# Designing a minibinder for the open strand of a DUF4279 protein

A tyrosine stands on an exposed strand of the target, wedged between the binder's strand and its helix. That target is a DUF4279 domain-containing protein from Xanthomonadales, possibly a single domain of it, and the binder is a 65-residue miniprotein. All structures and outcomes here are computed, and none was measured.

Target sequence: MTDPNNCYAYFAVYDDDLDPSAVSAELGATPTRAWRKGDLDPRRRERRTGKWSLYSRVERTAALEEHLEDVLLQMDANSGAFAAVSHRLGGTMQLVGNFNDIGAGLRVSKTTVSRLAFYGLRLDLDTYYLYSDSRECTG

Starting binder: QSSSSSVYINVYTYVIHKGKLIYEEPEPPPGDGSEEEKKFSKIMAEEHKERREEVLEEEKKKLAQ

Predicted starting complex, target first:
């Protein structure tokens, strides 16, 4: 039995003076995670900047492409507002892949590239190749 | 305006084996060297570090189970 991949994605903006409630009101959306500069993280360390983020809603086992599309679809519901905030604050589309097998890639259509550009998004892709199922290779 | 502006893409790869980080992508230099790009690069490096710490911690928990 093979451990499934675990992927996710989110849109995020960062600002030292970020007010999460003001960003939520401007976007007409509820963030998945948001904080002000100086808020404590779970390890009791201060957040070094403010952040507002909106995560994909599809299952973690879905491909990175499905996560990317889901975040874009959520943004499309208020596309003008998201574009304005993203262009002002320098929005990031974050993709994260935790893979138990090598070979998964990311394929992005020209249409999707155009949507990323419309929103003024940087694309940041973190991939973690894990040999961590704790089963030993016995030969 | 059918043409889109450029899309900036960063790709980072990490390999973890038996709870240890055995390969890590080097931090790229700041984009155009402006203060804004330096600040953004620092934010991203910190996020990558936090995420890397979380992933390593989770992988170590799996080994302890």
């Amino acid at each position: 039995m093979t451990d499934p991949n675990n992927c996710y994605a989110y849109f995020a903006v960062y600002d030292d003076d970020l007010d999460p409630s003001a960003v939520s009101a401007e976007l007409g959306a509820t963030p998945t995670r948001a904080w002000r500069k100086g808020d404590l993280d779970p390890r009791r360390r201060e957040r070094r900047t403010g952040k507002w983020s909106l995560y994909s809603r599809v299952e973690r086992t879905a491909a990175l492409e499905e996560h990317l599309e889901d975040v874009l679809l959520q943004m499309d519901a208020n596309s003008g507002a998201f574009a304005a905030v993203s262009h002002r604050l320098g929005g990031t589309m974050q993709l994260v892949g935790n893979f138990n097998d090598i070979g998964a890639g990311l394929r992005v259509s020209k249409t999707t590239v155009s949507r990323l550009a419309f929103y003024g998004l940087r694309l940041d892709l973190d991939t973690y190749y894990l040999y961590s199922d704790s089963r030993e290779c016995t030969g | 305006q059918s043409s889109s502006s450029s899309v900036y893409i960063n790709v980072y790869t990490y390999v973890i084996h038996k709870g240890k980080l055995i390969y890590e992508e080097p931090e790229p230099p700041p984009g155009d060297g402006s203060e804004e790009e330096k600040k953004f690069s620092k934010i991203m490096a910190e996020e990558h570090k936090e995420r890397r710490e979380e992933v390593l911690e989770e992988e170590k928990k799996k080994l302890a189970q």

The tyrosine is target Y128, and the binder's backbone pairs with the stretch around it, L123 to Y131. Each variant is built on the best design so far and compared with it. Its mutations, always in the binder, are carried forward only if predicted binding is stronger.

## The strand and the helix beside it

Problem. Binder Y14 pairs with the target's backbone and rests on target Y128, while binder E46 forms a salt bridge with target R48. What follows from Y to M at position 14 and E to Y at position 46?

Solution. Predicted binding is about the same. Methionine keeps the pairing and the Y128 contact, and the new tyrosine lies against R48 without the charge pair. Neither original side chain seems essential.

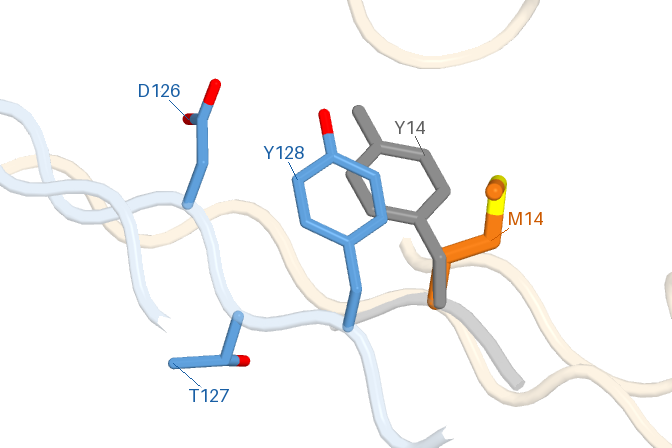
Y to M at position 14 near target D126, T127 and Y128, with the old side chain gray, the new one orange and target residues blue. These views use one predicted model apiece and draw its polar contacts as dashes; only those that persist from model to model count as bonds in the text.

Problem. Binder I9 touches target L123. Binder R51 hydrogen-bonds to target Y8 and Y10, lies against Q94, V96 and Y128, and forms a salt bridge with D126. What do I to V at position 9 and R to E at position 51 do?

Solution. Predicted binding is weaker. Valine still reaches L123, but glutamate loses target Y10, Q94 and D126. Putting a negative charge near an aspartate is the likelier cause, though the mutations are not separated.

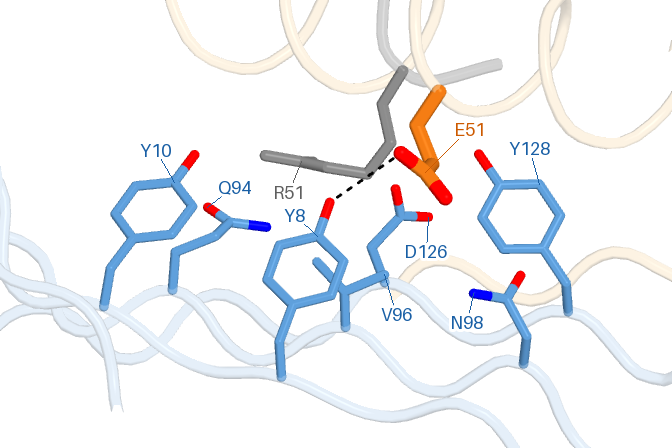
R to E at position 51, with target Y8, Y10, Q94, V96, D126 and Y128.

Problem. Binder Y8 hydrogen-bonds through its backbone to target L123. How does Y to L at position 8 fare?

Solution. The prediction hardly moves. Leucine makes the same backbone bond, which presumably does not need the ring.

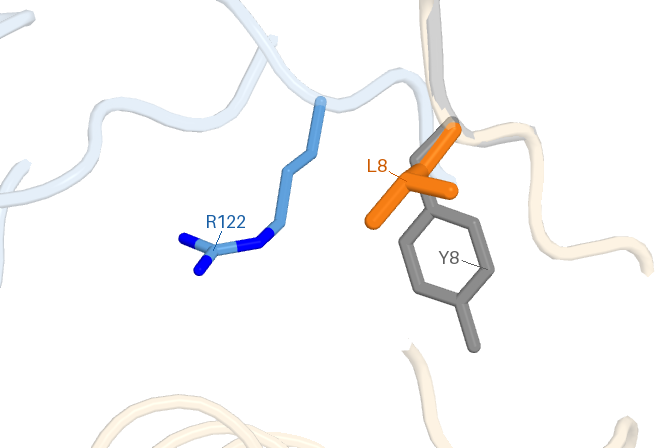
Y to L at position 8, beside target R122.

## The flanks of the interface

Problem. Binder E58, on the helix, has no lasting target contact. What comes of E to R at position 58?

Solution. Predicted binding stays level. Arginine only grazes target N98, apparently too lightly to matter.

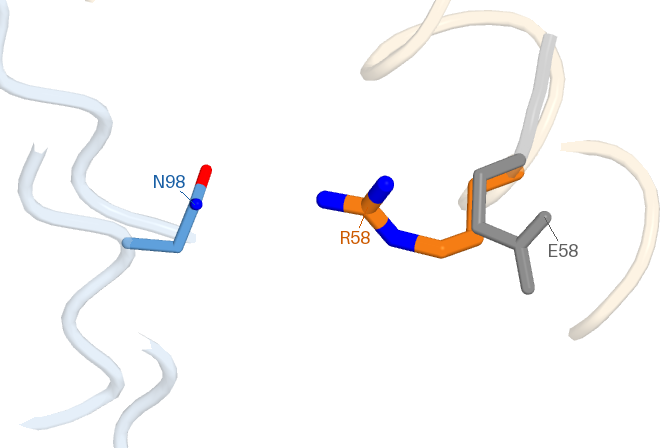
E to R at position 58, near target N98.

Problem. Binder S4 has no stable partner, and binder E37 forms a salt bridge with target R122. What about S to G at position 4 with E to K at position 37?

Solution. There is no clear change in predicted binding. Neither new residue holds on to the target. The lost bridge may be worth little, as is common for charge pairs exposed to water.

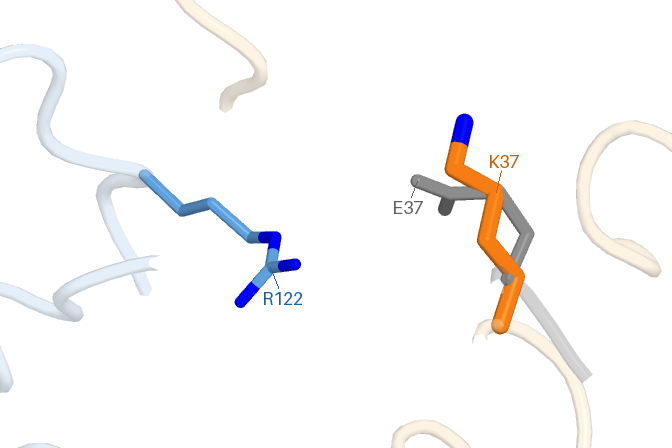
E to K at position 37, near target R122.

Problem. Binder L63, near the helix's end, makes no sustained target contact. What is the effect of L to N at position 63?

Solution. Predicted binding is essentially unchanged. Asparagine finds no partner either, so the position probably lies outside the interface.

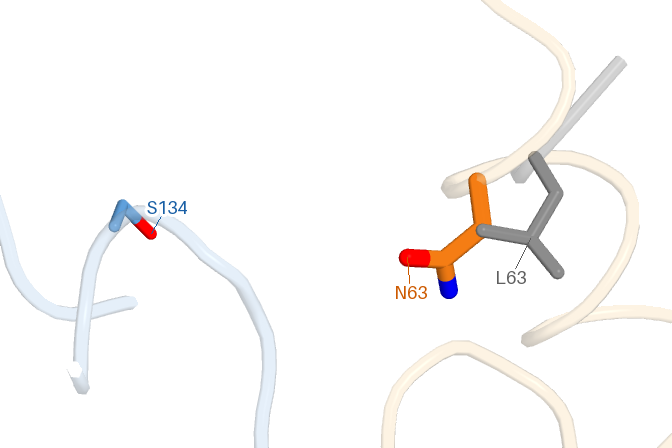
L to N at position 63, with target S134.

## The sheet face and the start of the strand

Problem. Binder H48 hydrogen-bonds to target D124, and binder R51 reaches target D126 and the surrounding tyrosines. What happens with H to N at position 48 and R to Q at position 51?

Solution. The variant is predicted to bind more weakly. Asparagine merely brushes the sheet, and glutamine retains only target V96. Shorter, neutral side chains seem unable to serve this acidic patch, though either mutation could be responsible.

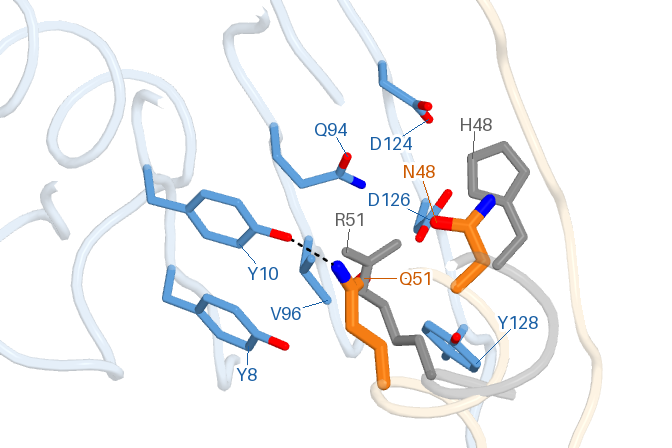
R to Q at position 51 and H to N at position 48, with target Y8, Y10, V96, D124, D126 and Y128.

Problem. Binder I9 sits against target L123. What does I to F at position 9 bring?

Solution. Predicted binding holds steady. Phenylalanine takes over the same contact, suggesting room for a ring but no reward for it.

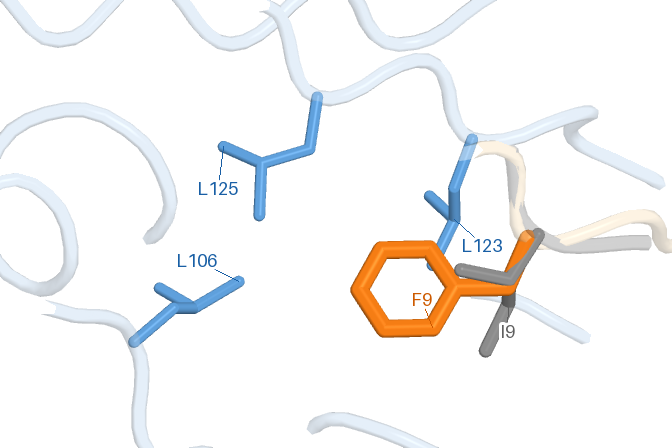
I to F at position 9, with target L106, L123 and L125.

Problem. Binder V7 touches target A117, and binder I9 touches target L123. How do V to T at position 7 and I to Y at position 9 compare?

Solution. They leave predicted binding much as it was. Threonine lets go of A117, while tyrosine stays on L123. This end of the strand appears tolerant.

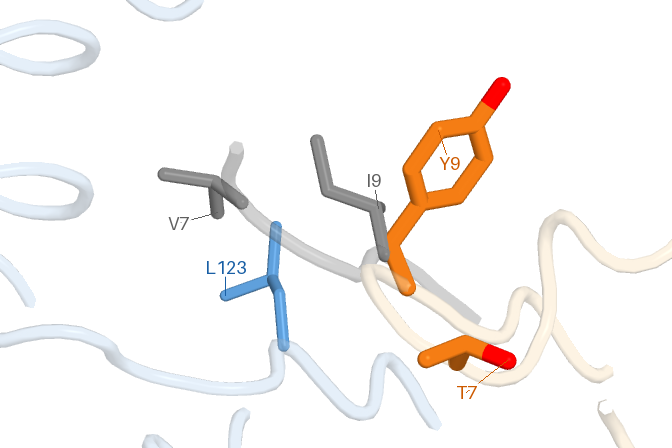
V to T at position 7 and I to Y at position 9 near target L123, with the old binder laid onto the new pose.

Problem. Binder S4 has no regular contact, and binder Y8 pairs with target L123. What results from S to P at position 4 and Y to L at position 8?

Solution. No real difference in binding is predicted. Proline stays clear of the target. Leucine keeps the backbone bond and now leans on target R122, apparently to little benefit.

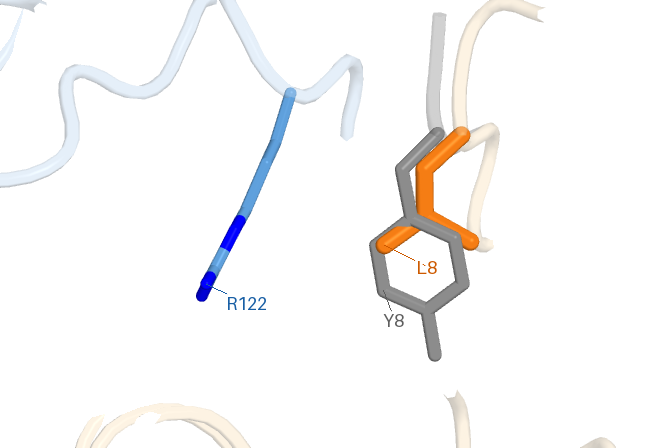
Y to L at position 8, next to target R122.

Problem. Binder S5 skims target A117, and binder M44 rests on target D124. What do S to I at position 5 and M to G at position 44 change?

Solution. Predicted binding is comparable. Isoleucine still only skims A117. Glycine loses D124, as does binder H48, and binder F40 gains contact with target G90. The contacts do not explain why these losses cost so little.

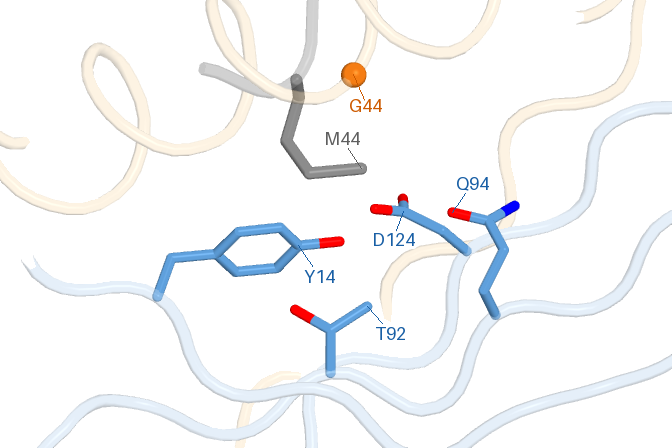
M to G at position 44, with target Y14, T92, Q94 and D124.

## Along the paired strands

Problem. Binder K18, in the loop after the strand, only brushes target Y131. What follows from K to N at position 18?

Solution. Predicted binding is stronger, and this becomes the best design so far. N18 makes a backbone hydrogen bond with Y131 and bonds to both the backbone and side chain of target D133. The Y131 bond has appeared in earlier variants without a gain, so the short amide's fit to D133 is the likelier reason.

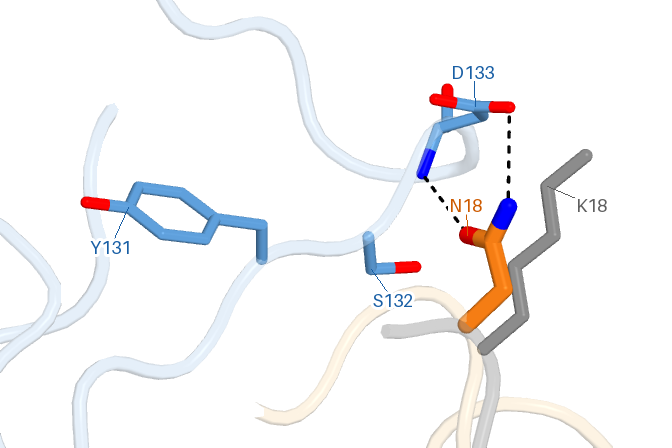
K to N at position 18, with target Y131, S132 and D133.

Problem. Binder N10 pairs through its backbone with target L123 and L125. What does N to Y at position 10 do?

Solution. Predicted binding remains similar. The pairing survives and the ring lies on target D124, while binder K39 loses its salt bridge to target D16. Gains and losses may cancel.

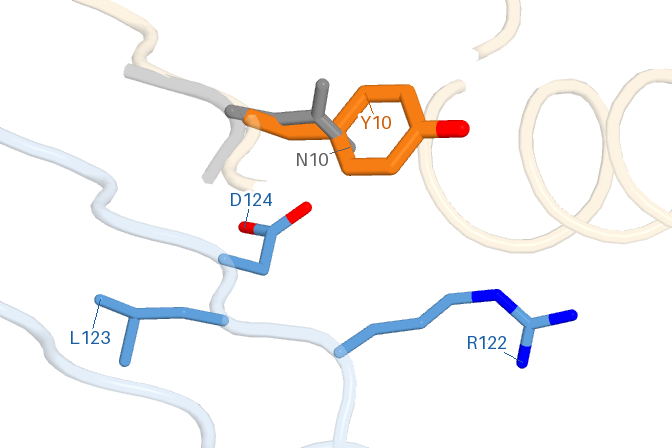
N to Y at position 10, with target R122, L123 and D124.

Problem. Binder Y12 pairs with target L125 and T127 and touches D124. Binder E47 hydrogen-bonds to target Y10 and Y14 and forms a salt bridge with K51. What comes of Y to R at position 12 and E to Y at position 47?

Solution. Weaker binding is predicted. Arginine keeps the pairing but leaves D124. The new tyrosine retains only target Y10, and binder R51 loses target Y10, Q94 and V96. Plausibly, the ring at 47 both removes a charge pair and disturbs R51, although its effect is not isolated.

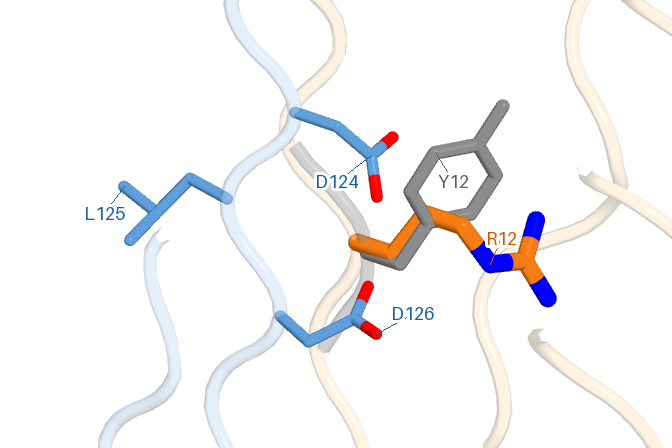
Y to R at position 12, with target D124, L125 and D126.

Problem. Binder Y14 rests on target Y128, and binder F40 on target Y14 and R122. How do Y to N at position 14 and F to L at position 40 fare?

Solution. The prediction favors stronger binding, so both are kept. N14 preserves the pairing and the Y128 contact, adding hydrogen bonds to target D126 and the T127 backbone. Leucine touches the same residues as phenylalanine did. The amide offers bonds that methionine could not, which may explain the gain, but L40 could contribute.

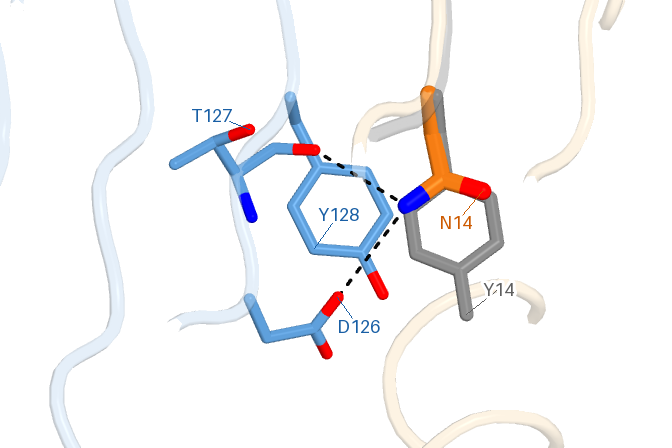
Y to N at position 14, with target D126, T127 and Y128.

Problem. Binder T13 touches target Y129, while binder H17 touches target Y131 and hydrogen-bonds to D133. What about T to N at position 13 with H to I at position 17?

Solution. Predicted binding shows no clear shift. Both tyrosine contacts persist. Asparagine adds a hydrogen bond to target T127 and isoleucine gives up the one to D133, perhaps an even trade.

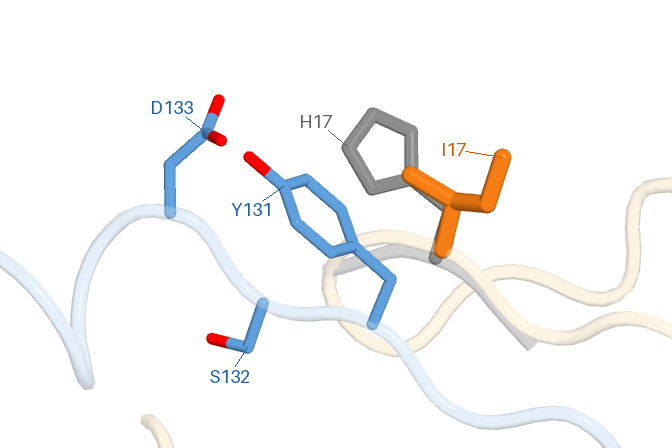
H to I at position 17, with target Y131, S132 and D133.

Problem. Binder H17 meets target Y131 and D133, and binder R51 spans target Y8, Y10, Q94, V96, D126 and Y128. What happens with H to S at position 17 and R to G at position 51?

Solution. Predicted binding is far weaker. Serine only grazes Y131, and glycine only grazes Y128. Binder E47 also loses its hydrogen bond to target Y14. Every variant lacking R51 has been weaker in prediction, which points to the arginine, though serine may add to the loss.

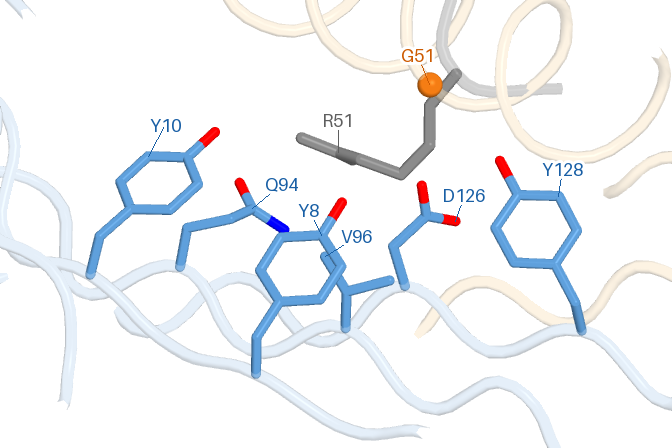
R to G at position 51, with target Y8, Y10, Q94, V96, D126 and Y128.

Problem. Binder Y12 pairs with target L125 and T127 and lies on D126, while binder E36 has no lasting contact. What results from Y to K at position 12 and E to Q at position 36?

Solution. Predicted binding strengthens, and both mutations go forward. Lysine keeps the pairing, and glutamine hydrogen-bonds to the backbone of target R88, which may help. Lysine might suit the nearby aspartates, but it forms no salt bridge, and arginine here was part of a variant predicted to be weaker. The credit cannot be divided.

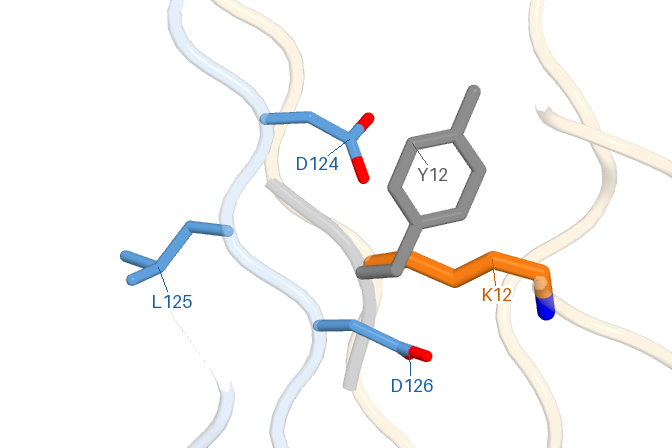
Y to K at position 12, with target D124, L125 and D126.

Problem. Binder N10 pairs with target L123 and L125 and now hydrogen-bonds to D124, and binder H17 touches target Y131. What do N to Y at position 10 and H to R at position 17 bring?

Solution. This variant is predicted to bind more strongly, and both mutations stay. Tyrosine keeps the pairing and lies across target R122 and D124. Arginine holds Y131 and adds a salt bridge to target D133. Tyrosine alone made no difference earlier, which hints at the arginine, but the surrounding design has since changed.

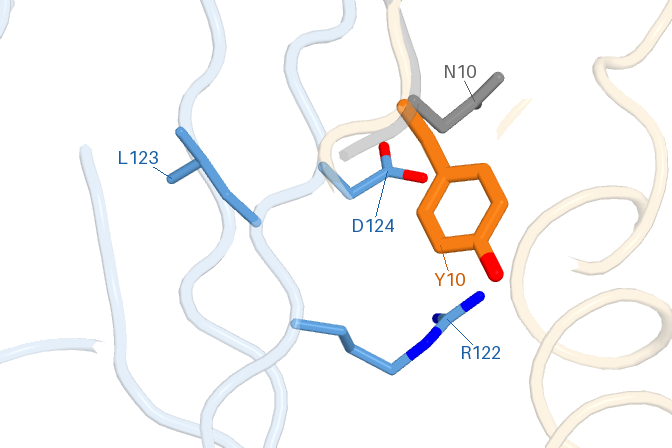
N to Y at position 10, beside target R122, L123 and D124.

## The whole interface

That variant is the best overall, with a confidently modelled interface and far stronger predicted binding than the start. Its new binder residues are Y10, K12, N14, R17, N18, Q36 and L40.

Final binder: QSSSSSVYIYVKTNVIRNGKLIYEEPEPPPGDGSEQEKKLSKIMAEEHKERREEVLEEEKKKLAQ

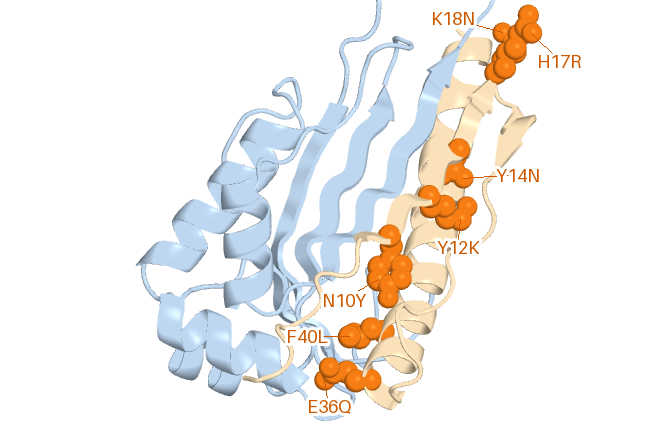
The final complex, with the target pale blue, the binder pale orange and side chains that differ from the start as orange spheres.

The predictions favor a binder whose even-numbered positions from 8 to 18 pair their backbone with target L123 to Y131. Between them, positions 9, 11, 13, 15 and 17 should cover target L123, L125, Y129 and Y131, with several hydrophobic or aromatic side chains tolerated at 9. Asparagine is favored at 18 for target D133. Asparagine at 14 for target D126 and arginine at 17 for D133 also look useful, though each arrived with a second mutation.

On the helix, the predictions favor arginine at 51, reaching target D126 among the tyrosines, and glutamate at 47, meeting target Y10, Y14 and K51. They argue against acidic, shorter or absent side chains at 51 and, less firmly, against a ring at 47. The changes tried in the binder's opening loop and at positions 58 and 63 offer little predicted gain.